Target, a thermonuclease family protein from Georhizobium profundi: MITMLMTLPDCTGPNRAERGLTCLVDGDTGWESGRNWRYEGIDAPEISRPECEREKVLGHMATDRLRELMAGGYEIEWLDRSGRYGRELATIRLADGRDAGEVLIADGLAQRWPNEGNIWCGR
Starting design, an antibody Fv, heavy chain then light chain: VH: QVQLQQPGAELVKPGASVKLSCKASGYTFDNYFMHWVKQRPGHGLEWIGEILAKYGFANYNEKIQKKATLTADKSSSTAFMQLSSLTSEDSAVYYCARAEGALVLDVWGAGTTVTVSS VL: DILLTQSPAILSVSPGERVSFSCRASQSAGSPVHWYQQRTNGSPRLLIKYSILLESGIPSRFSGSGSGTDFTLSINSVESEDIANYYCQQAYSLPFTFGSGTKLEIK

This is the structural model for those sequences.
């Protein structure tokens, strides 16, 4: 029996809502069928504006880990409210019942929000 | 299963360099940090640094004198640590260890004993 | 640097007794504090991760507790195979640091 693994791509290009994209931006942000979600209660390392190279690397690692987790099957749990940038707050339930954000925290690839500062750069 | 293979011993002369290897198997080598830890006789464990092959990223313990250079070869799934300008203080067991996620050292090699002797 | 102080340096107990290992951090280490066992001539073996979580394959007689600055590893009924050195490690702040270790001896 061969099981095909389906993984989300990185988000590229503009007009993602209109294009109906399903893709990942980073470890706490993505798109689901044209809806921009922000993971509730976690803070992943920054890829775009990191405070150090290690943070950027960990940000990519967090994104790759989330992609791997979601490839096993997932459901977006929408919270029906928006964060400070107008993104829809959500959590992600994995097929085995785990919360993807809690897995990222346990792997050291995210912090709880509010966070304890920038632990990624070790200051 | 996940395994890290290290040579058992290296005998080197003071002032020389040595390149230690850590060959990984049983997982996707590129996607995990590999850490290096030093243990001198009668001393505890000291973190040397980490490397992530996928992004060509290495990071070192800034609080100790830099002796190590970390590299990795994706095609052979092997991490390397080169120790330079060796003295008797560098005689130790050197472990490689895989990180689960970013923070937990869940699989360790058996260690390489480096002896610096005239 | 977060300094981890382990006390006592040596614990000597009889088989079947409960023993606890103390690890104290010089400043908050949050929850990413891990415990390792190292038998003579062996490499470190992960026992407890994130202060409280038992690693898969580790006997249930091992447990961990604590957060912030005070962390404890416990063995509820010591067995002869538990003769080893035990190290705590913080992964909260760079550089990652290890405690000085506590040696367990069994009478």
């Amino acid at each position: 029996m061969i099981t095909m693994l389906m993984t989300l791509p990185d988000c590229t290009g503009p007009n993602r809502a209109e294009r109906g994209l399903t893709c990942l931006v980073d470890g706490d942000t993505g798109w689901e069928s044209g809806r921009n979600w922000r993971y509730e209660g976690i803070d992943a390392p920054e890829i775009s504006r990191p405070e150090c190279e290690r943070e950027k690397v960990l940000g990519h690692m967090a994104t790759d880990r989330l992609r791997e987790l979601m490839a096993g099957g997932y459901e977006i749990e929408w919270l029906d409210r928006s964060g400070r940038y107008g993104r829809e707050l959500a959590t992600i339930r994995l097929a085995d019942g785990r919360d993807a954000g809690e897995v990222l925290i346990a792997d050291g690839l995210a912090q709880r929000w509010p966070n304890e500062g920038n632990i990624w750069c070790g200051r | 299963q996940v395994q890290l293979q290290q040579p058992g011993a290296e005998l080197v002369k003071p002032g020389a360099s040595v390149k230690l290897s850590c060959k990984a198997s049983g997982y996707t080598f590129d996607n995990y940090f590999m850490h290096w830890v030093k243990q001198r006789p009668g001393h505890g464990l000291e973190w040397i640094g980490e490397i992530l092959a996928k992004y060509g990223f290495a990071n070192y313990n800034e609080k100790i004198q830099k002796k190590a250079t970390l590299t990795a070869d994706k095609s052979s799934s092997t991490a390397f640590m080169q120790l330079s300008s060796l003295t008797s203080e560098d005689s130790a067991v050197y472990y490689c260890a895989r990180a689960e996620g970013a923070l937990v050292l869940d699989v360790w090699g058996a260690g390489t004993t480096v002896t610096v002797s005239s | 640097d977060i300094l981890l102080t382990q006390s006592p340096a040596i614990l000597s107990v009889s088989p079947g007794e409960r023993v606890s290992f103390s690890c104290r951090a010089s400043q908050s280490a949050g929850s990413p504090v891990h415990w390792y066992q190292q038998r003579t001539n062996g490499s470190p073996r992960l026992l407890i991760k994130y202060s409280i979580l038992l690693e898969s394959g580790i006997p249930s007689r091992f447990s961990g507790s604590g957060s912030g600055t005070d962390f404890t590893l416990s063995i509820n009924s010591v067995e002869s195979e538990d003769i080893a050195n035990y190290y705590c490690q913080q992964a909260y702040s760079l550089p990652f640091t290890f405690g000085s270790g506590t040696k367990l001896e069994i009478k």

Binder residues carry the prefix H: (heavy) or L: (light), and numbers run sequentially along each chain rather than following an antibody scheme. Residues without a prefix belong to the target. All structures and binding outcomes here were computed by a prediction model, not measured, and real binding may differ.

The site on the target combined helical residues, running from Glu53 to Asp64 and from Ile105 to Asp107, with loop residues between Gly108 and Arg123. It was a mixed surface: acids at Glu53, Asp64, Asp107 and Glu116, bases at Arg54 and Arg123, and greasy patches around Val57, Met61 and Ile119. In the starting model, H:Glu50 formed a salt bridge with Arg54 and H:Lys54 formed one with Asp64. H:Phe33 packed on Leu58 and Met61, and H:Phe57 lay across Glu53, Arg54 and Val57. H:Glu100 sat near Asp107, another acid. On the light chain, L:Tyr50 reached Ala106 and Gly108, L:Tyr92 met Glu116 and Ile119, and L:Leu94 covered Arg54 and Gly122.

The first round changed L: leucine 94 to arginine, in CDR-L3. Scoring this change suggested much poorer predicted binding to the target, so the starting design was kept. L:Leu94 had packed on Arg54 and Gly122; with arginine, the model found no dependable placement of the binder. A likely reason is that a second positive charge was unwelcome beside Arg54.

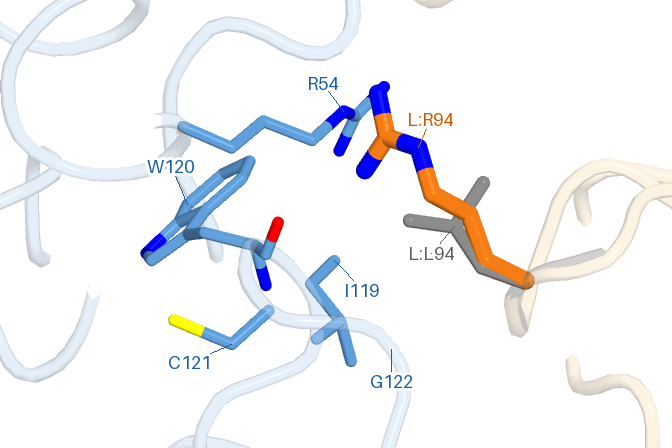
L: leucine 94 (gray) to arginine (orange), laid onto the earlier design's pose, with target residues Arg54, Ile119, Trp120, Cys121 and Gly122 in blue. The close-ups each come from a single predicted structure, whose polar contacts are dashed; the text follows the consensus of the predictions, so the two can differ.

Next came H: glycine 101 to lysine, in CDR-H3. Placed in the best design so far, it left predicted binding about where it was, and it was not carried forward. The glycine had only grazed Met61 and Asp107. The lysine packed on Arg65 and Asp107, but its charge also sat close to that of Arg65. The attraction to one neighbor and repulsion from the other may have roughly cancelled.

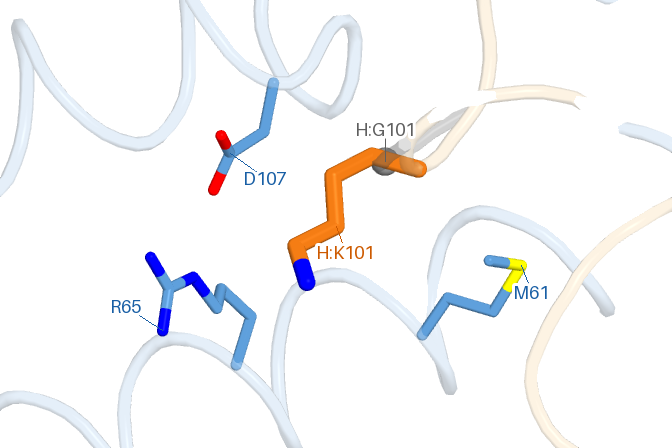
H: glycine 101 to lysine, with target residues Met61, Arg65 and Asp107.

The following round took H: phenylalanine 57 to arginine, in CDR-H2. Predicted binding after this change was far weaker, and the design was dropped. The phenylalanine had packed on Glu53, Arg54 and Val57, and the arginine variant gave no reliable pose. Charge near Arg54, in place of a greasy ring, probably suited this spot badly.

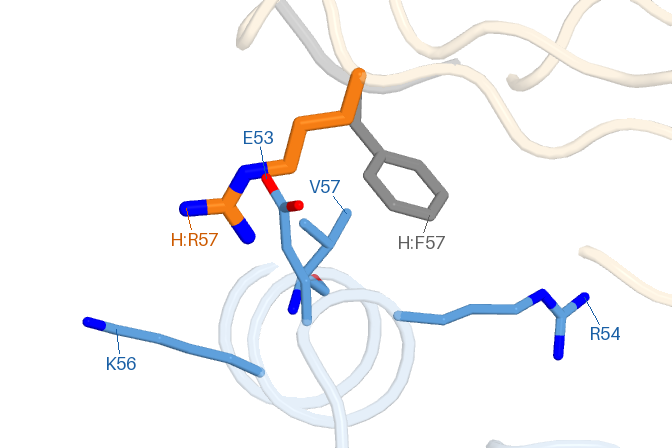
H: phenylalanine 57 to arginine, laid onto the earlier design's pose, with target residues Glu53, Arg54, Lys56 and Val57.

Three heavy-chain changes were then made together: phenylalanine 33 to leucine in CDR-H1, and glutamate 100 to histidine and valine 104 to isoleucine in CDR-H3. The triple variant's predicted affinity for the target increased, and it became the best design so far. H:Leu33 kept the packing on Met61 but gave up Leu58. H:His100 hydrogen-bonded to and packed on Asp107, where the glutamate had faced a like charge. H:Ile104 made only light contact around Asp107. Removing the clash of acids may have helped, but the round could not divide credit among the three.

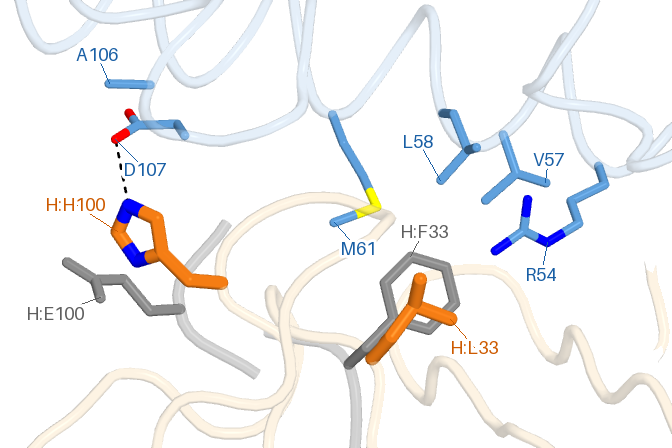
H: phenylalanine 33 to leucine and H: glutamate 100 to histidine, with target residues Arg54, Val57, Leu58, Met61, Ala106 and Asp107.

On that background, L: proline 32 became tyrosine, in CDR-L1. Scoring the change suggested better predicted binding to the target, and it was carried forward. The proline had merely brushed Glu116; the tyrosine packed on both Glu116 and Ile119. Nearby, L:Tyr50 regained its packing on Ala106. The larger aromatic side chain probably helped by covering more of the target.

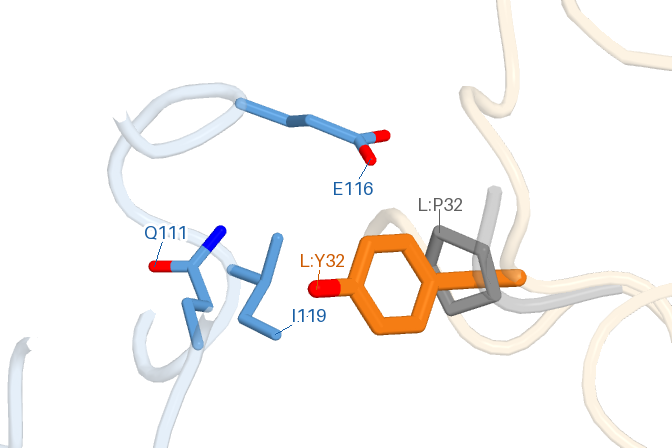
L: proline 32 to tyrosine, with target residues Gln111, Glu116 and Ile119.

H: phenylalanine 57 to tyrosine came next. Placed in the best design so far, it left predicted binding about level, and the phenylalanine stayed. Both side chains packed on Glu53, Arg54 and Val57. The aromatic ring was retained, which likely explains why the added hydroxyl mattered little.

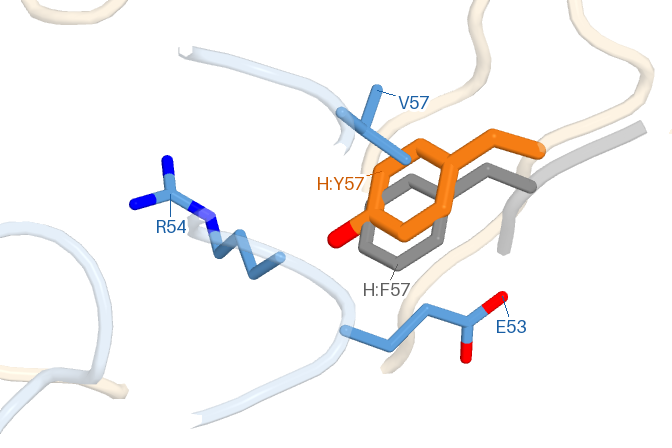
H: phenylalanine 57 to tyrosine, with target residues Glu53, Arg54 and Val57.

The next round changed H: leucine 52 to asparagine, also in CDR-H2. Predicted binding after the change was far weaker, and it was rejected. The leucine had packed on Met61, which the asparagine scarcely reached. H:Tyr55 picked up packing on Val57, evidently without making up the difference. A short polar side chain was probably a poor partner for greasy Met61.

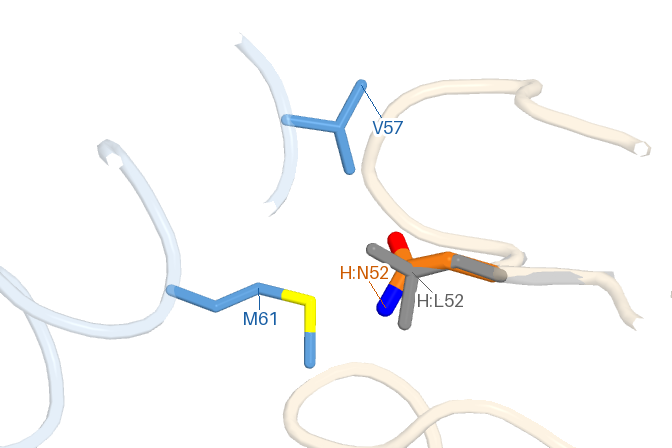
H: leucine 52 to asparagine, with target residues Val57 and Met61.

Another three changes were tried together: H: asparagine 59 to glutamine, H: alanine 102 to serine and L: leucine 94 to isoleucine. The combined variant's predicted affinity was essentially maintained, so the best design so far stood. H:Gln59 stayed at the edge of Arg54, as the asparagine had. H:Ser102 gave up packing on Leu58 but gained hydrogen bonds to Arg54 and packing on Trp120. L:Ile94 kept Gly122 and lost its packing on Arg54, while H:Leu103 let go of Gly108. These gains and losses may have balanced, though the separate effects stayed hidden.

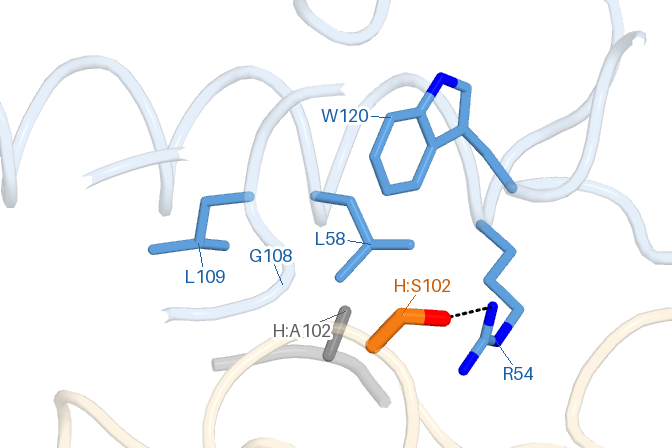
H: alanine 102 to serine, with target residues Arg54, Leu58, Gly108, Leu109 and Trp120.

Attention moved to the light chain with serine 31 to arginine, tyrosine 32 to aspartate and tyrosine 50 to isoleucine, made together. Scoring them suggested much poorer predicted binding to the target, and none was kept. L:Ser31 had hydrogen-bonded to Glu116; the arginine instead sat near Arg112, a like charge. L:Asp32 lost the tyrosine's packing on Glu116 and Ile119. L:Ile50 still packed on Ala106 but could not make the tyrosine's hydrogen bonds to the backbone of Ile105 and Gly108. Lost polar and aromatic contacts probably contributed, in unknown shares.

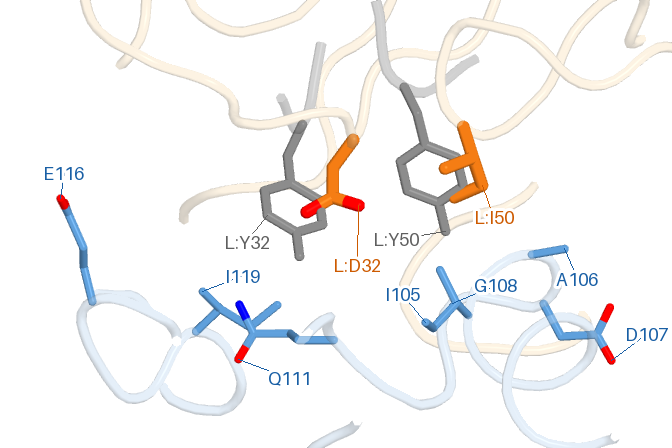
L: tyrosine 50 to isoleucine and L: tyrosine 32 to aspartate, with target residues Ile105, Ala106, Asp107, Gly108, Gln111, Glu116 and Ile119.

H: phenylalanine 57 to arginine was then tested again, now on the improved background. Placed in the best design so far, it shifted predicted binding strongly in the unfavorable direction, and the phenylalanine remained. Its packing on Glu53, Arg54 and Val57 was again replaced by an unsettled model. The earlier inference still fitted: a positive charge was a poor substitute for an aromatic ring beside Arg54.

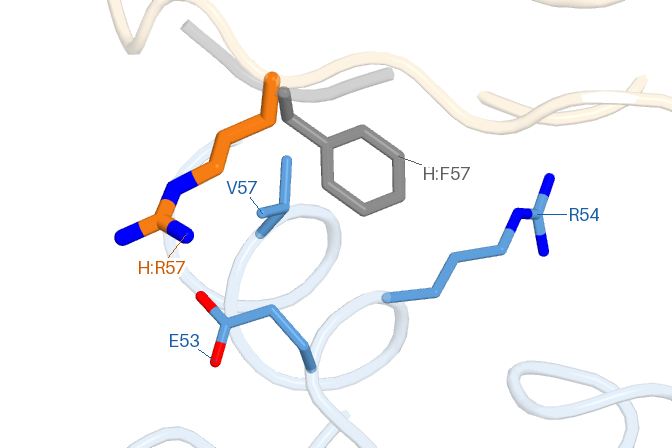
H: phenylalanine 57 to arginine on the later background, with target residues Glu53, Arg54 and Val57.

L: leucine 94 to glutamine followed. Predicted binding after this change was about the same, and the leucine was retained. The glutamine gave up packing on Arg54 and Gly122 but hydrogen-bonded to the backbone of Cys121. An uncharged polar side chain could apparently trade packing for a hydrogen bond here.

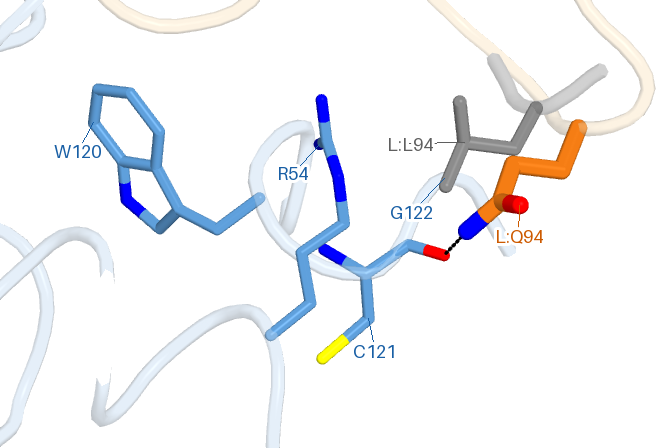
L: leucine 94 to glutamine, with target residues Arg54, Trp120, Cys121 and Gly122.

The next round changed H: glutamate 50 to tyrosine, in CDR-H2. The variant's predicted affinity for the target decreased sharply, and it was discarded. The glutamate had both packed on Arg54 and formed a salt bridge with it. With tyrosine, no trustworthy pose emerged. Losing the negative charge opposite Arg54 was the likely cost.

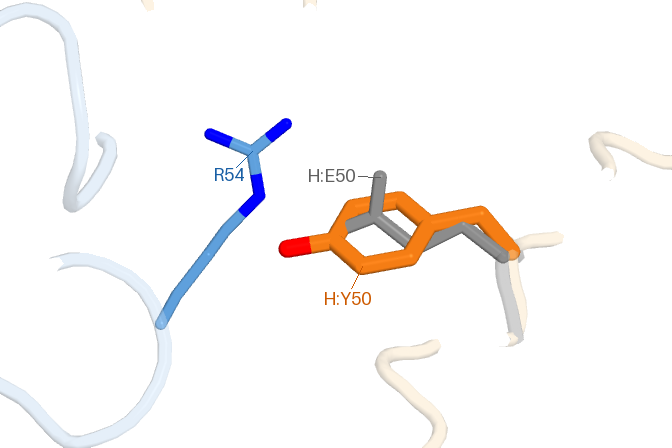
H: glutamate 50 to tyrosine, laid onto the earlier design's pose, with target residue Arg54.

Three light-chain changes came next: alanine 29 to leucine, tyrosine 32 to leucine and tyrosine 50 to phenylalanine. Scoring the set suggested poorer predicted binding to the target, and the best design so far was unchanged. L:Leu29 made no lasting contact. L:Leu32 held Ile119 but not Glu116, and L:Phe50 packed on Ala106 and Gly108 without the tyrosine's backbone hydrogen bonds. L:Tyr92 also lost its packing on Glu116. The missing tyrosine hydroxyls may have mattered, but the changes were not separated.

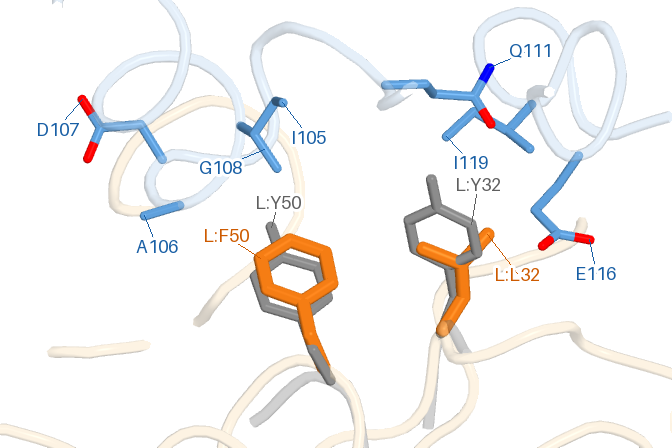
L: tyrosine 50 to phenylalanine and L: tyrosine 32 to leucine, with target residues Ile105, Ala106, Asp107, Gly108, Gln111, Glu116 and Ile119.

L: tyrosine 32 to glutamate was tried alone. Placed in the best design so far, it shifted predicted binding unfavorably, and the tyrosine stayed. The glutamate gained a salt bridge with Arg123 but lost the packing on Glu116 and Ile119, and L:Tyr92 turned from Glu116 toward Arg123. The new charge pair probably did not repay the lost aromatic packing.

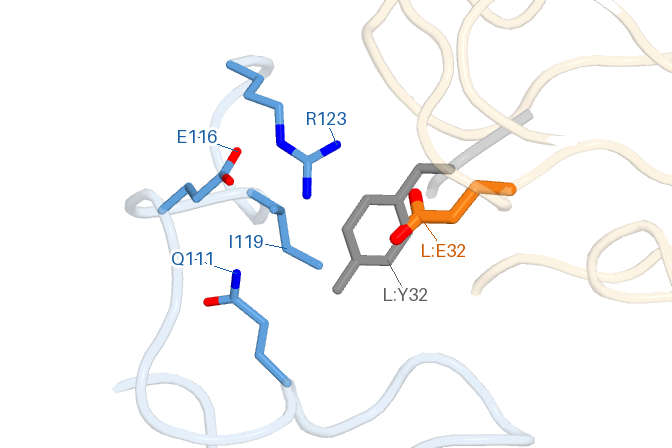
L: tyrosine 32 to glutamate, with target residues Gln111, Glu116, Ile119 and Arg123.

H: glutamate 50 was changed once more, this time to leucine. Predicted binding after the change was far weaker, and the glutamate was kept. Its packing and salt bridge with Arg54 gave way to an unresolved model. As with tyrosine, the likely fault was an uncharged side chain facing Arg54.

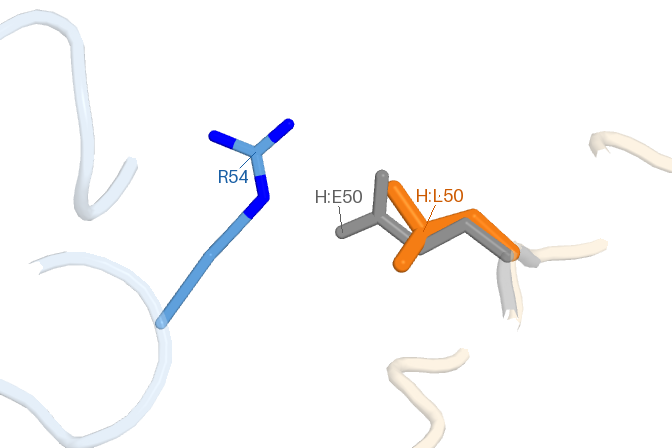
H: glutamate 50 to leucine, laid onto the earlier design's pose, with target residue Arg54.

L: phenylalanine 96 to tryptophan, in CDR-L3, was next. The variant's predicted affinity for the target increased, and it became the best design so far. Both side chains only skimmed Arg54, so direct contact did not explain the gain. Elsewhere, H:Leu103 newly packed on Trp120; whether the larger ring caused this was unclear.

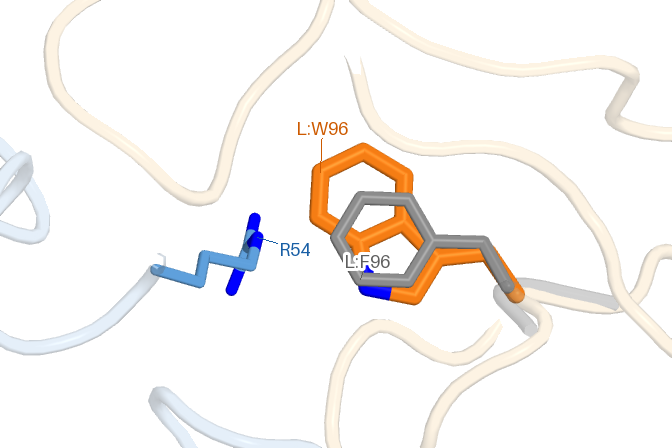
L: phenylalanine 96 to tryptophan, with target residue Arg54.

The last round changed L: glycine 30 to alanine, in CDR-L1. Scoring it suggested essentially unchanged predicted binding to the target, and the glycine was kept. The alanine packed on Glu116, which the glycine had only touched. One small methyl group probably added too little surface to matter.

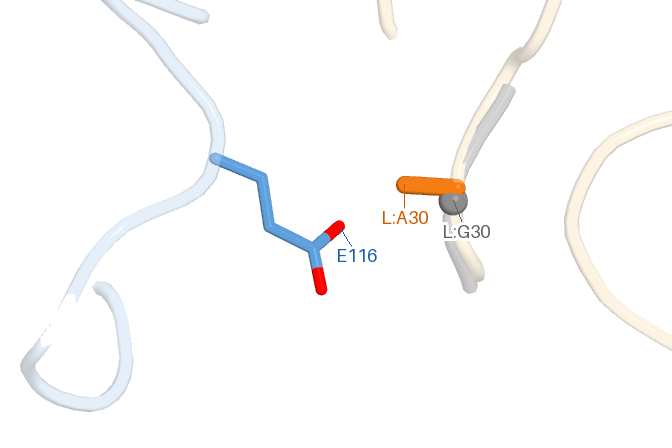
L: glycine 30 to alanine, with target residue Glu116.

The best design overall was therefore the one reached with L:Trp96, which also carried H:Leu33, H:His100, H:Ile104 and L:Tyr32. Its predicted binding was far stronger than that of the starting design.

Final design, heavy chain then light chain: VH: QVQLQQPGAELVKPGASVKLSCKASGYTFDNYLMHWVKQRPGHGLEWIGEILAKYGFANYNEKIQKKATLTADKSSSTAFMQLSSLTSEDSAVYYCARAHGALILDVWGAGTTVTVSS VL: DILLTQSPAILSVSPGERVSFSCRASQSAGSYVHWYQQRTNGSPRLLIKYSILLESGIPSRFSGSGSGTDFTLSINSVESEDIANYYCQQAYSLPWTFGSGTKLEIK

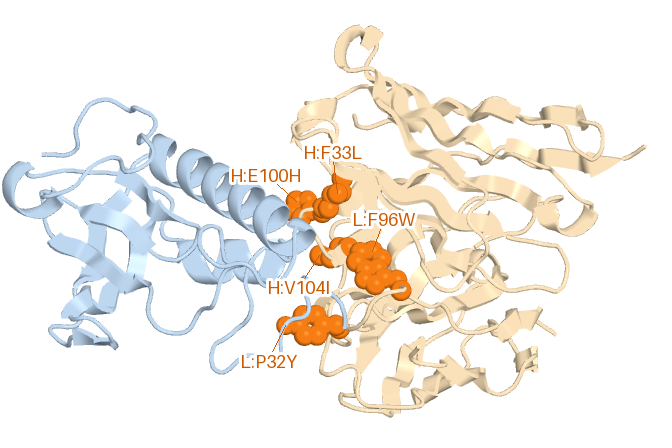
The whole final complex, target in pale blue and binder in pale orange, with side chains that differ from the start shown as orange spheres.

Taken together, the predictions favored a binder that matched this target's alternating charged and greasy patches. Opposite Arg54, they favored an acid at H:50; neither tyrosine nor leucine could stand in. Beside it, H:57 called for an aromatic ring, with phenylalanine and tyrosine about equal and arginine strongly disfavored. H:52 needed a greasy side chain for Met61, and asparagine was a poor replacement. At L:94, leucine and glutamine served about equally, isoleucine was tolerated in a combination, and arginine was to be avoided.

Near Glu116 and Ile119, tyrosine was the favored choice at L:32. Glutamate was worse there on its own, and aspartate and leucine appeared only in combinations that did worse. Tyrosine at L:50 looked worth keeping for its hydrogen bonds to the target's backbone, though its replacements were never tested alone. Histidine at H:100 suited Asp107 better on paper than glutamate, but its share of the gain remained unknown. Tryptophan at L:96 was favored without a clear contact to explain it. H:Lys54 and H:Tyr55, which met Asp64, and L:Tyr92, which met Glu116 and Ile119, held their places in the final model but were never varied, so their importance was only presumed.